The target was endoribonuclease L-PSP from Leptospirillum.

Target sequence: MNSDHQGAGFPKPVGPYSIFREAEGWIFLSGQIGLDPSTGKIVEGGVEAETRRILSNMEGIFLQAGIGWENCLKMTIYLVDMQDFEKVNEVYGRTLREPFPARSTVGVSALPKGARIEMEAIARKPAP

Starting nanobody, numbered sequentially along the chain: EVQLVESGGGVVQPGGSLRLSCAASGFTSDDDTMYWYRQAAGIERELIAAIDEFGTPAYVDSVKGRFTISRDNSENTMYLQMNSLRAEDTGLYYCARRVYDPESPSRGAEDIWGQGTLVTVSS

Predicted structure:
Amino acid sequence: MNSDHQGAGFPKPVGPYSIFREAEGWIFLSGQIGLDPSTGKIVEGGVEAETRRILSNMEGIFLQAGIGWENCLKMTIYLVDMQDFEKVNEVYGRTLREPFPARSTVGVSALPKGARIEMEAIARKPAP
Amino acid sequence: EVQLVESGGGVVQPGGSLRLSCAASGFTSDDDTMYWYRQAAGIERELIAAIDEFGTPAYVDSVKGRFTISRDNSENTMYLQMNSLRAEDTGLYYCARRVYDPESPSRGAEDIWGQGTLVTVSS
Repeated sequence: MNSDHQGAGFPKPVGPYSIFREAEGWIFLSGQIGLDPSTGKIVEGGVEAETRRILSNMEGIFLQAGIGWENCLKMTIYLVDMQDFEKVNEVYGRTLREPFPARSTVGVSALPKGARIEMEAIARKPAP
Repeated sequence: EVQLVESGGGVVQPGGSLRLSCAASGFTSDDDTMYWYRQAAGIERELIAAIDEFGTPAYVDSVKGRFTISRDNSENTMYLQMNSLRAEDTGLYYCARRVYDPESPSRGAEDIWGQGTLVTVSS
């Protein structure tokens, strides 16, 4: 197998970090920007397209970790332009369902590769 | 209005294969992720595979390499090719898709489910 798209659902790391780490049932996801898993480039279409790409990539990471959205406890959203908040929130609401993770949204001066948005998550596996 | 109908379930021996289909009707958009869940007797449904609006698949570890999810948007149908089936794959298989009411954005999305198709893996 020479393709890394088989069953991945998310981009490979582009630097010295793990996609996620797990300890004692806690799962910490690396920050995700809107990278197309097949090309490694940020998707076109602006913050709305980047948000959809991020949420789909995160779902793929959750599946690899053996969890789903219901196990996501905390979401942090980083935006370069806070005026994008309502656009991001609309895409987010189309994707997530109750119970929602706790959420913070903060403004930042820049994100990697010129991304407009980045998301990171903390999740917990159910106890055995 | 909106409906999901699974088909393709059946009885198969360990190591065998089945192909499940999920036909969707009544949806006005194909920009949603579609899901396969399974439910063994006495257990909650578990998500096993998803395919997003871009065609990108994702799997739980227990089925990765054995199951392949795909979608045909022209037929509004999703598929699950299941190979190398094991006894623990026995269960009721559901497809699901999220729907969203823009008049109630704070409620988020809700899942719409099919009725399920039974897969039995037994010697």

All structures and binding outcomes here are computer predictions, not measurements.

## Mutant 1: A50M+P105E+R107L

In the starting binder, Ala50 in CDR2 grazed the target's Leu63. In CDR3, Pro105 had no lasting contact, and Arg107 only brushed the target's Glu98 and Phe100. Together, the edits were predicted to stabilize the complex greatly, and this mutant became the working design.

Met50 packed against target Glu59 and Leu63, while Leu107 rested on target Phe100 and made a backbone hydrogen bond to Glu98. The binder's Tyr59 also gained a backbone bond with target Gly7. Filling loose spots with hydrophobic side chains probably explained the gain.

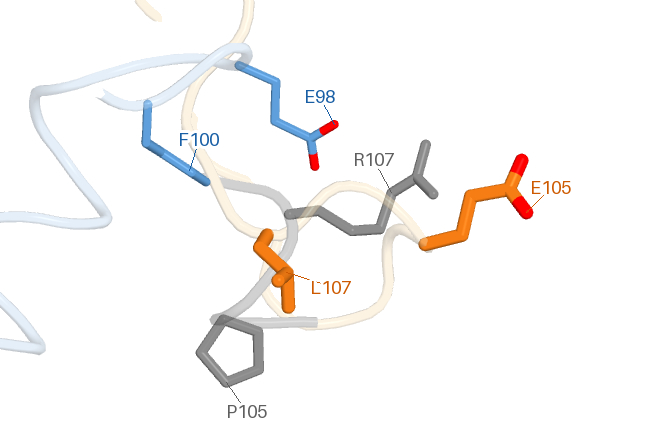
R107L and P105E, with old side chains in gray, new ones in orange and target Glu98 and Phe100 in blue. In every panel, a dashed line is a polar contact in that particular model; a bond that most other predictions lack is treated as absent in the text.

## Mutant 2: R98Q+G108L+D111E

The binder's Arg98 formed a salt bridge with target Glu59 and a hydrogen bond to the backbone of Thr95. Gly108 skimmed the target near Phe100, and Asp111 paired with target Arg97. When these edits entered the working design, predicted binding weakened, and they were dropped.

Glu111 kept its salt bridge and Leu108 reached target Phe100, but Leu107 lost its hold there. Gln98, shorter than arginine and uncharged, made only glancing contact. Either loss could have mattered.

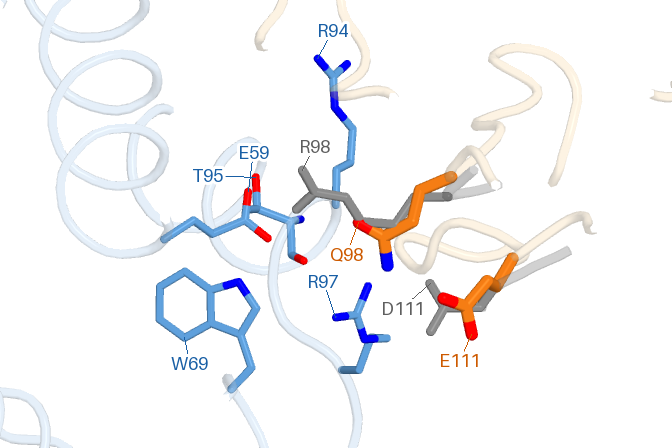
R98Q and D111E beside target Glu59, Thr95 and Arg97.

## Mutant 3: Y59R+S106D

The binder's Tyr59 lay against target Gly7, bonded backbone to backbone, and Ser106 lightly touched target Glu98. With this pair, predicted binding suffered badly, so the working design stood.

No reliable bound structure emerged, leaving no contacts to explain the drop.

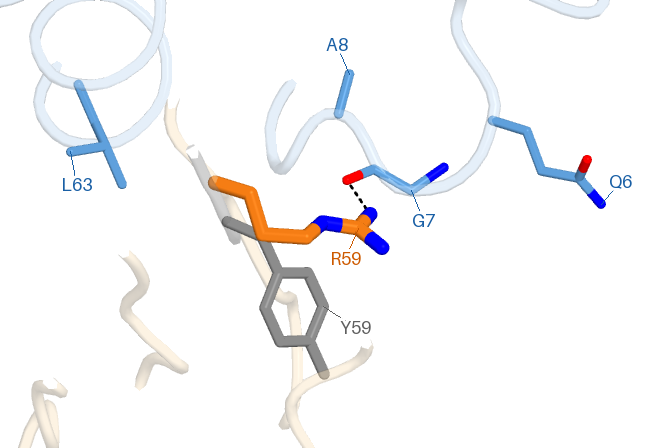
Y59R with target Gln6, Gly7, Ala8 and Leu63.

## Mutant 4: T28I+T56I

Thr28 in the binder's CDR1 had no regular partner, while Thr56 in CDR2 leaned on target Gly9. The edits left the complex's predicted stability about the same and were not kept.

Ile28 also went without a partner, and Ile56 packed against target Pro37 instead. One small contact had apparently been traded for another of similar value.

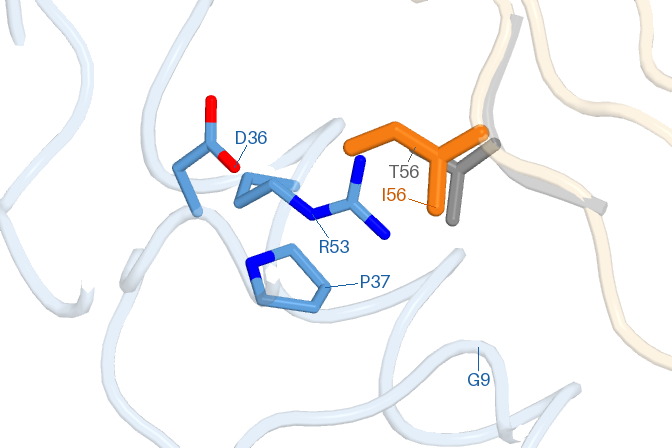
T56I near target Gly9 and Pro37.

## Mutant 5: Y59R+R98N+Y100N

The binder's Tyr59 sat on target Gly7, Arg98 held target Glu59 and Thr95, and Tyr100 lay against target Arg94. Introducing the three edits weakened computed binding, and the working design stayed as it was.

Arg59 kept the backbone bond and Asn100 still met target Arg94. Asn98 shifted to target Arg97, giving up the salt bridge and hydrogen bond. That was a plausible cost, although removing two aromatic rings may also have contributed.

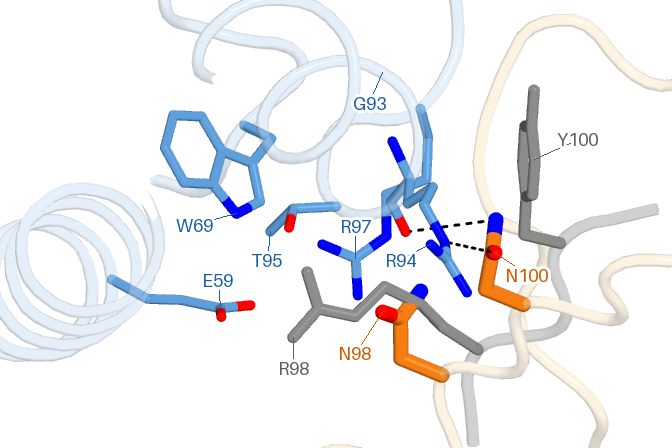
R98N and Y100N with target Glu59, Arg94, Thr95 and Arg97.

## Mutant 6: E53Q+F54D+A58Y

In the binder's CDR2, Glu53 paired with target Arg52, Phe54 covered target Arg52 and Arg53, and Ala58 grazed the target's Gly7 to Gly9 loop and a nearby helix. Here modelled binding suffered, and the edits were discarded.

The new contacts looked attractive: Gln53 bonded to target Ser56, Asp54 paired with target Arg53, and Tyr58 hydrogen-bonded to target Gly9, Arg53 and Ser56. However, the binder's Tyr59 left target Gly7, and Leu107 lost its backbone bond. Making room for the bulky tyrosine may have shifted the whole binder.

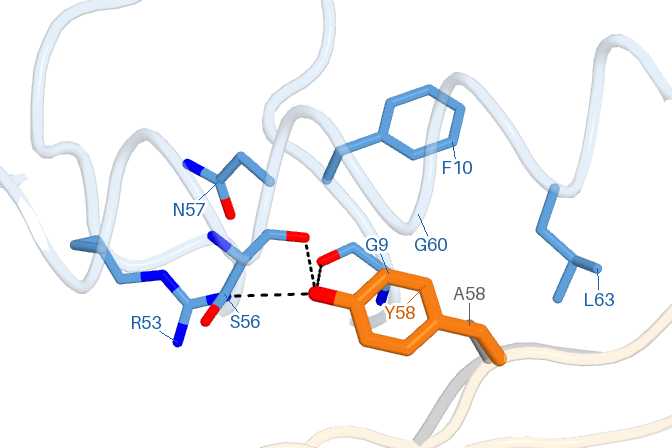
A58Y among target Gly9, Arg53, Ser56 and Gly60.

## Mutant 7: A58S+L107G+A109S

The binder's Ala58 had only faint contacts, Leu107 engaged target Glu98 and Phe100, and Ala109 shared a backbone bond with target Leu96. The combination was predicted to destabilize the complex and was set aside.

Ser109 preserved its bond and Ser58 added one to target Ala8, but Tyr59 lost its own. Gly107 kept neither of leucine's contacts. Glycine offers no side chain for packing and makes a loop more flexible, and both effects may have hurt.

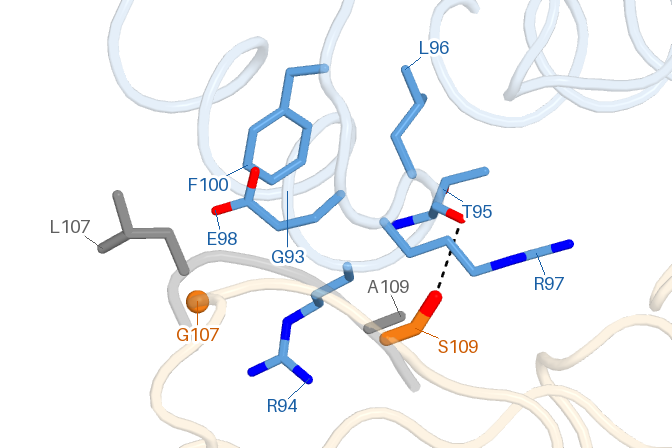
A109S and L107G beside target Leu96, Glu98 and Phe100.

## Mutant 8: F54L+Y100W+S106R

The binder's Phe54 rested on target Arg52 and Arg53, Tyr100 lay on target Arg94, and Ser106 just reached target Glu98. Once these edits were introduced, predicted binding weakened sharply, and none was carried forward.

Leu54 met target Asp36 and Arg53, Trp100 stayed on target Arg94, and Arg106 bonded to the backbone of target Leu96. Meanwhile, Leu107 lost its contacts and Asp52 came off target Ser56. The larger CDR3 residues may have dislodged Leu107, though this mutant alone could not assign blame.

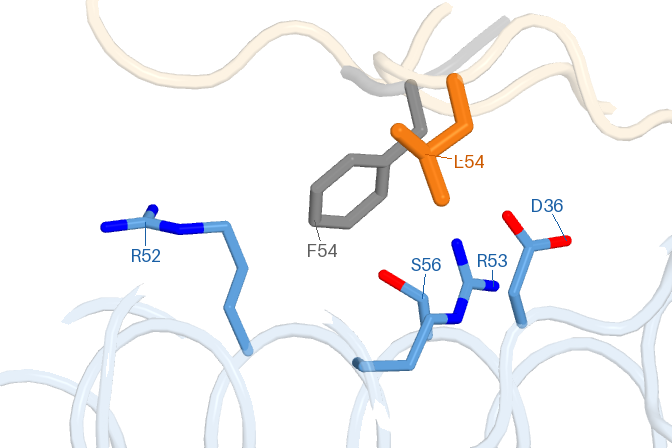
F54L with target Asp36, Arg52, Arg53 and Ser56.

## Mutant 9: F54D+Y59G

These edits replaced two binder aromatics: Phe54, on target Arg52 and Arg53, and Tyr59, on target Gly7. Computed binding suffered heavily, and the working design was retained.

The mutant could not be placed on the target with confidence, so lost aromatic packing is only a guess at the cause.

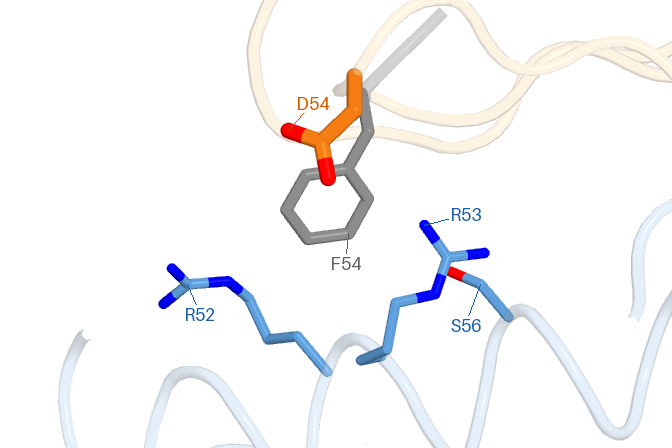
F54D, laid onto the earlier design's pose, near target Arg52, Arg53 and Ser56.

## Mutant 10: P57Y+R98T+A109I

The binder's Pro57 skimmed target Gly7 to Gly9, Arg98 held target Glu59 and Thr95, and Ala109 bonded to the backbone of target Leu96. The edits were predicted to destabilize the complex severely and were dropped.

Again, there was no trustworthy structure to interpret. Threonine cannot form arginine's salt bridge, but the added bulk at the other two positions could equally have been responsible.

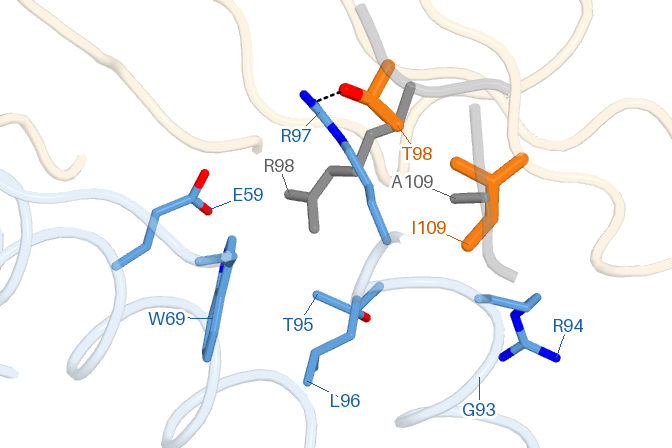
A109I and R98T with target Glu59, Thr95 and Leu96.

## Mutant 11: T28V+M50A+L107R

The binder's Thr28 made no stable contact, Met50 covered target Glu59 and Leu63, and Leu107 held target Glu98 and Phe100. When these edits went into the working design, modelled binding weakened, so they were not adopted.

Val28 stayed free, Ala50 scarcely reached target Leu63, and Tyr59 lost target Gly7. Arg107 packed against target Phe100 and even formed a salt bridge with Glu98. Since Glu105 was still present, the result suggested that the first mutant's gain owed much to Met50, Leu107 or both.

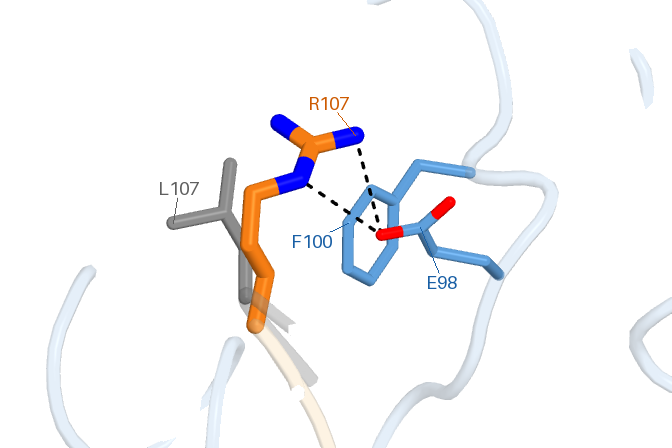
L107R beside target Glu98 and Phe100.

## Mutant 12: F54L+E103S

The binder's Phe54 lay across target Arg52 and Arg53, while Glu103 had no consistent partner. With these two edits, predicted binding improved, and the mutant became the working design.

Leu54 packed against target Asp36 and Arg53. Its neighbour Glu53 moved its salt bridge from target Arg52 to Arg53 and gained a hydrogen bond to target Ser56. The smaller leucine probably let CDR2 settle more closely, although Ser103, which found no partner, could have helped indirectly. In hindsight, Y100W or S106R looked the likelier problem in mutant 8.

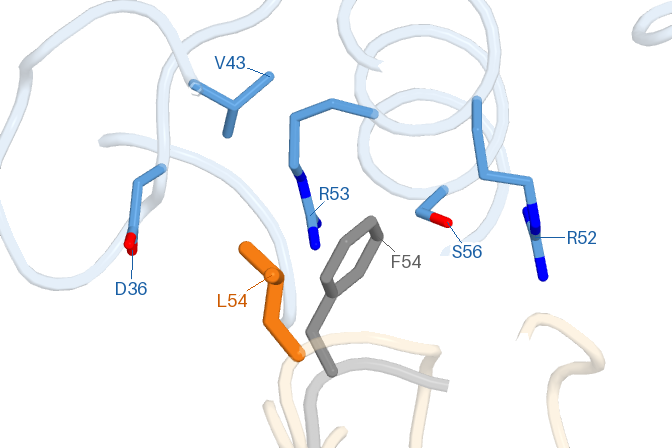
F54L among target Asp36, Arg52, Arg53 and Ser56.

## Mutant 13: M34T+T56I+D111L

The binder's Met34 had no lasting contact, Thr56 now touched target Gly9 and Pro37, and Asp111 formed a salt bridge with target Arg97. The set was predicted to stabilize the complex, and all three edits joined the working design.

Thr34 stayed off the target and Ile56 rested on target Pro37. Leu111 gave up the salt bridge but still packed against target Arg97, whose long side chain offers nonpolar surface. The binder's Arg98 also no longer sat close to that arginine, which may have eased repulsion. T56I had appeared in a neutral mutant earlier, hinting that the other edits mattered, but none was isolated.

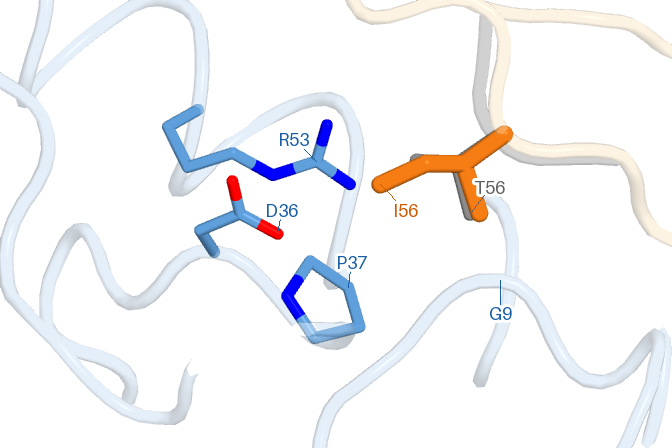
T56I with target Gly9, Asp36, Pro37 and Arg53.

## Mutant 14: M50A+L54F+L107R

These edits restored three starting residues. The binder's Met50 had been contacting target Glu59 and Leu63, Leu54 target Asp36 and Arg53, and Leu107 target Glu98 and Phe100. With the reversions introduced, predicted binding weakened greatly, and the working design stood.

Ala50 and Arg107 made only faint contacts. Phe54 returned to the target's two arginines, and Glu53 lost its bonds to target Arg53 and Ser56. The fit seemed to loosen in both CDR2 and CDR3.

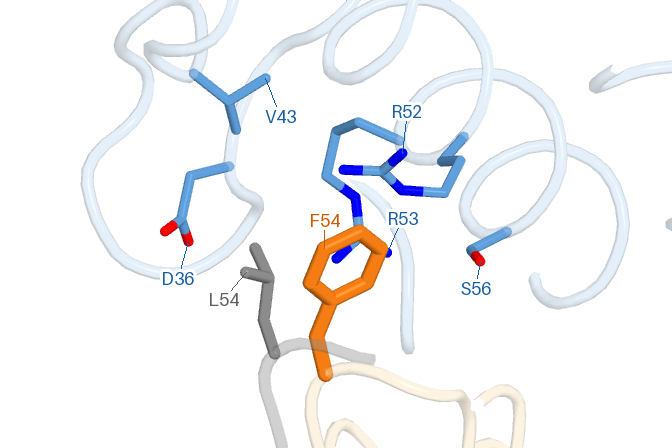
L54F near target Asp36, Arg52, Arg53 and Ser56.

## Mutant 15: L54F+L107R

This mutant kept Met50 and replaced only the binder's Leu54, on target Asp36 and Arg53, and Leu107, on target Glu98 and Phe100. Computed binding suffered, and both leucines stayed in the working design.

Glu53 lost the same bonds, and Met50 slipped off target Leu63. Arg107 paired with target Glu98 and lay on Phe100, apparently without making up the difference. The drop was smaller than in mutant 14, which differed only by M50A, pointing to a contribution from Met50 itself.

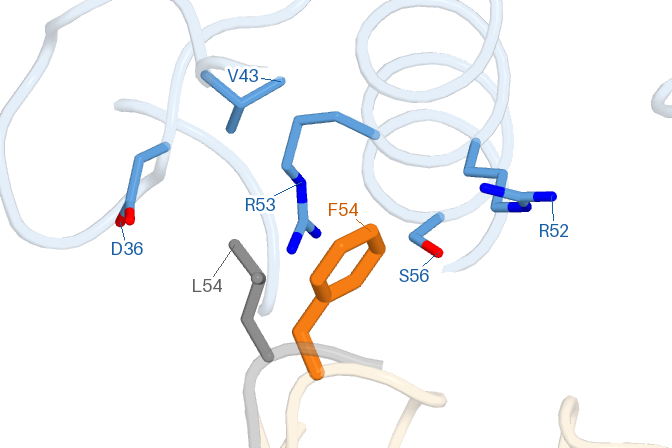
L54F beside target Asp36, Val43, Arg52 and Arg53.

## Mutant 16: A58T+Y59L

The binder's Ala58 brushed target Gly7 to Gly9 and Leu63, while Tyr59 packed and bonded with target Gly7. The pair was predicted to destabilize the complex and was not kept.

Thr58 bonded to target Gly9 and packed against Gly60 and Leu63, but Leu59 hardly touched the target and Met50 lost target Leu63. As in mutants 6 and 7, new contacts at position 58 coincided with loss of the backbone bond at position 59, which seemed a poor trade.

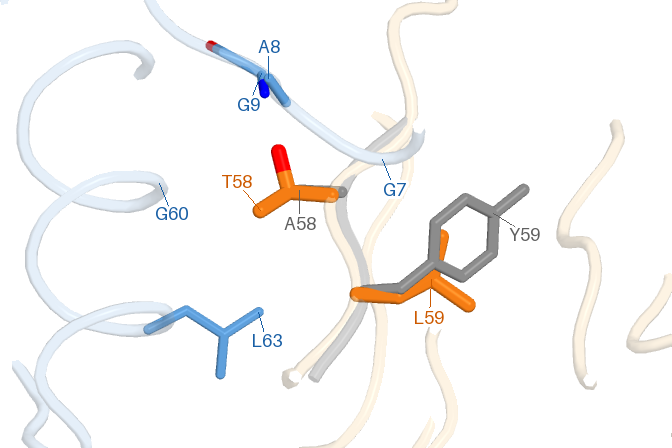
A58T and Y59L with target Gly7, Gly9, Gly60 and Leu63.

## The final design

Mutant 13 was the best overall, with far better predicted binding than the start. It carried M34T+A50M+F54L+T56I+E103S+P105E+R107L+D111L.

Final sequence: EVQLVESGGGVVQPGGSLRLSCAASGFTSDDDTTYWYRQAAGIERELIAMIDELGIPAYVDSVKGRFTISRDNSENTMYLQMNSLRAEDTGLYYCARRVYDPSSESLGAELIWGQGTLVTVSS

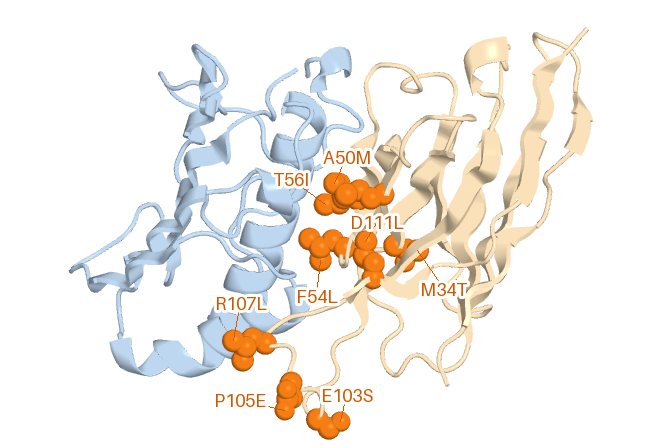
The whole final complex, with the target in pale blue, the binder in pale orange and side chains that differ from the start as orange spheres.

## What this target wants

The predictions favored medium-sized hydrophobic side chains, even beside charged target residues. Binder Met50, over target Glu59 and Leu63, had the most direct support. Leu54 against target Asp36 and Arg53, and Leu107 on target Phe100, were supported by several combined edits. Ile56 on target Pro37 and Leu111 on target Arg97 fitted the pattern, with less evidence.

They also favored keeping a set of polar anchors: binder Tyr35 and the long, positive Arg98 on target Glu59, and acidic Asp52 and Glu53 on target Arg53. Backbone bonds tied binder Tyr59 to target Gly7 and Ala109 to target Gly93 and Leu96. Binder Tyr100 covered target Arg94, while framework Leu47 and Val60 closed around target Leu63.

The changes to avoid, though all were tested in combinations, were shortening the binder's Arg98, replacing Tyr59 or Leu107, enlarging Ala58, and putting a charge at position 54 or 106. In these predictions, a new hydrogen bond or salt bridge rarely paid off when existing packing or backbone bonds were lost along the way.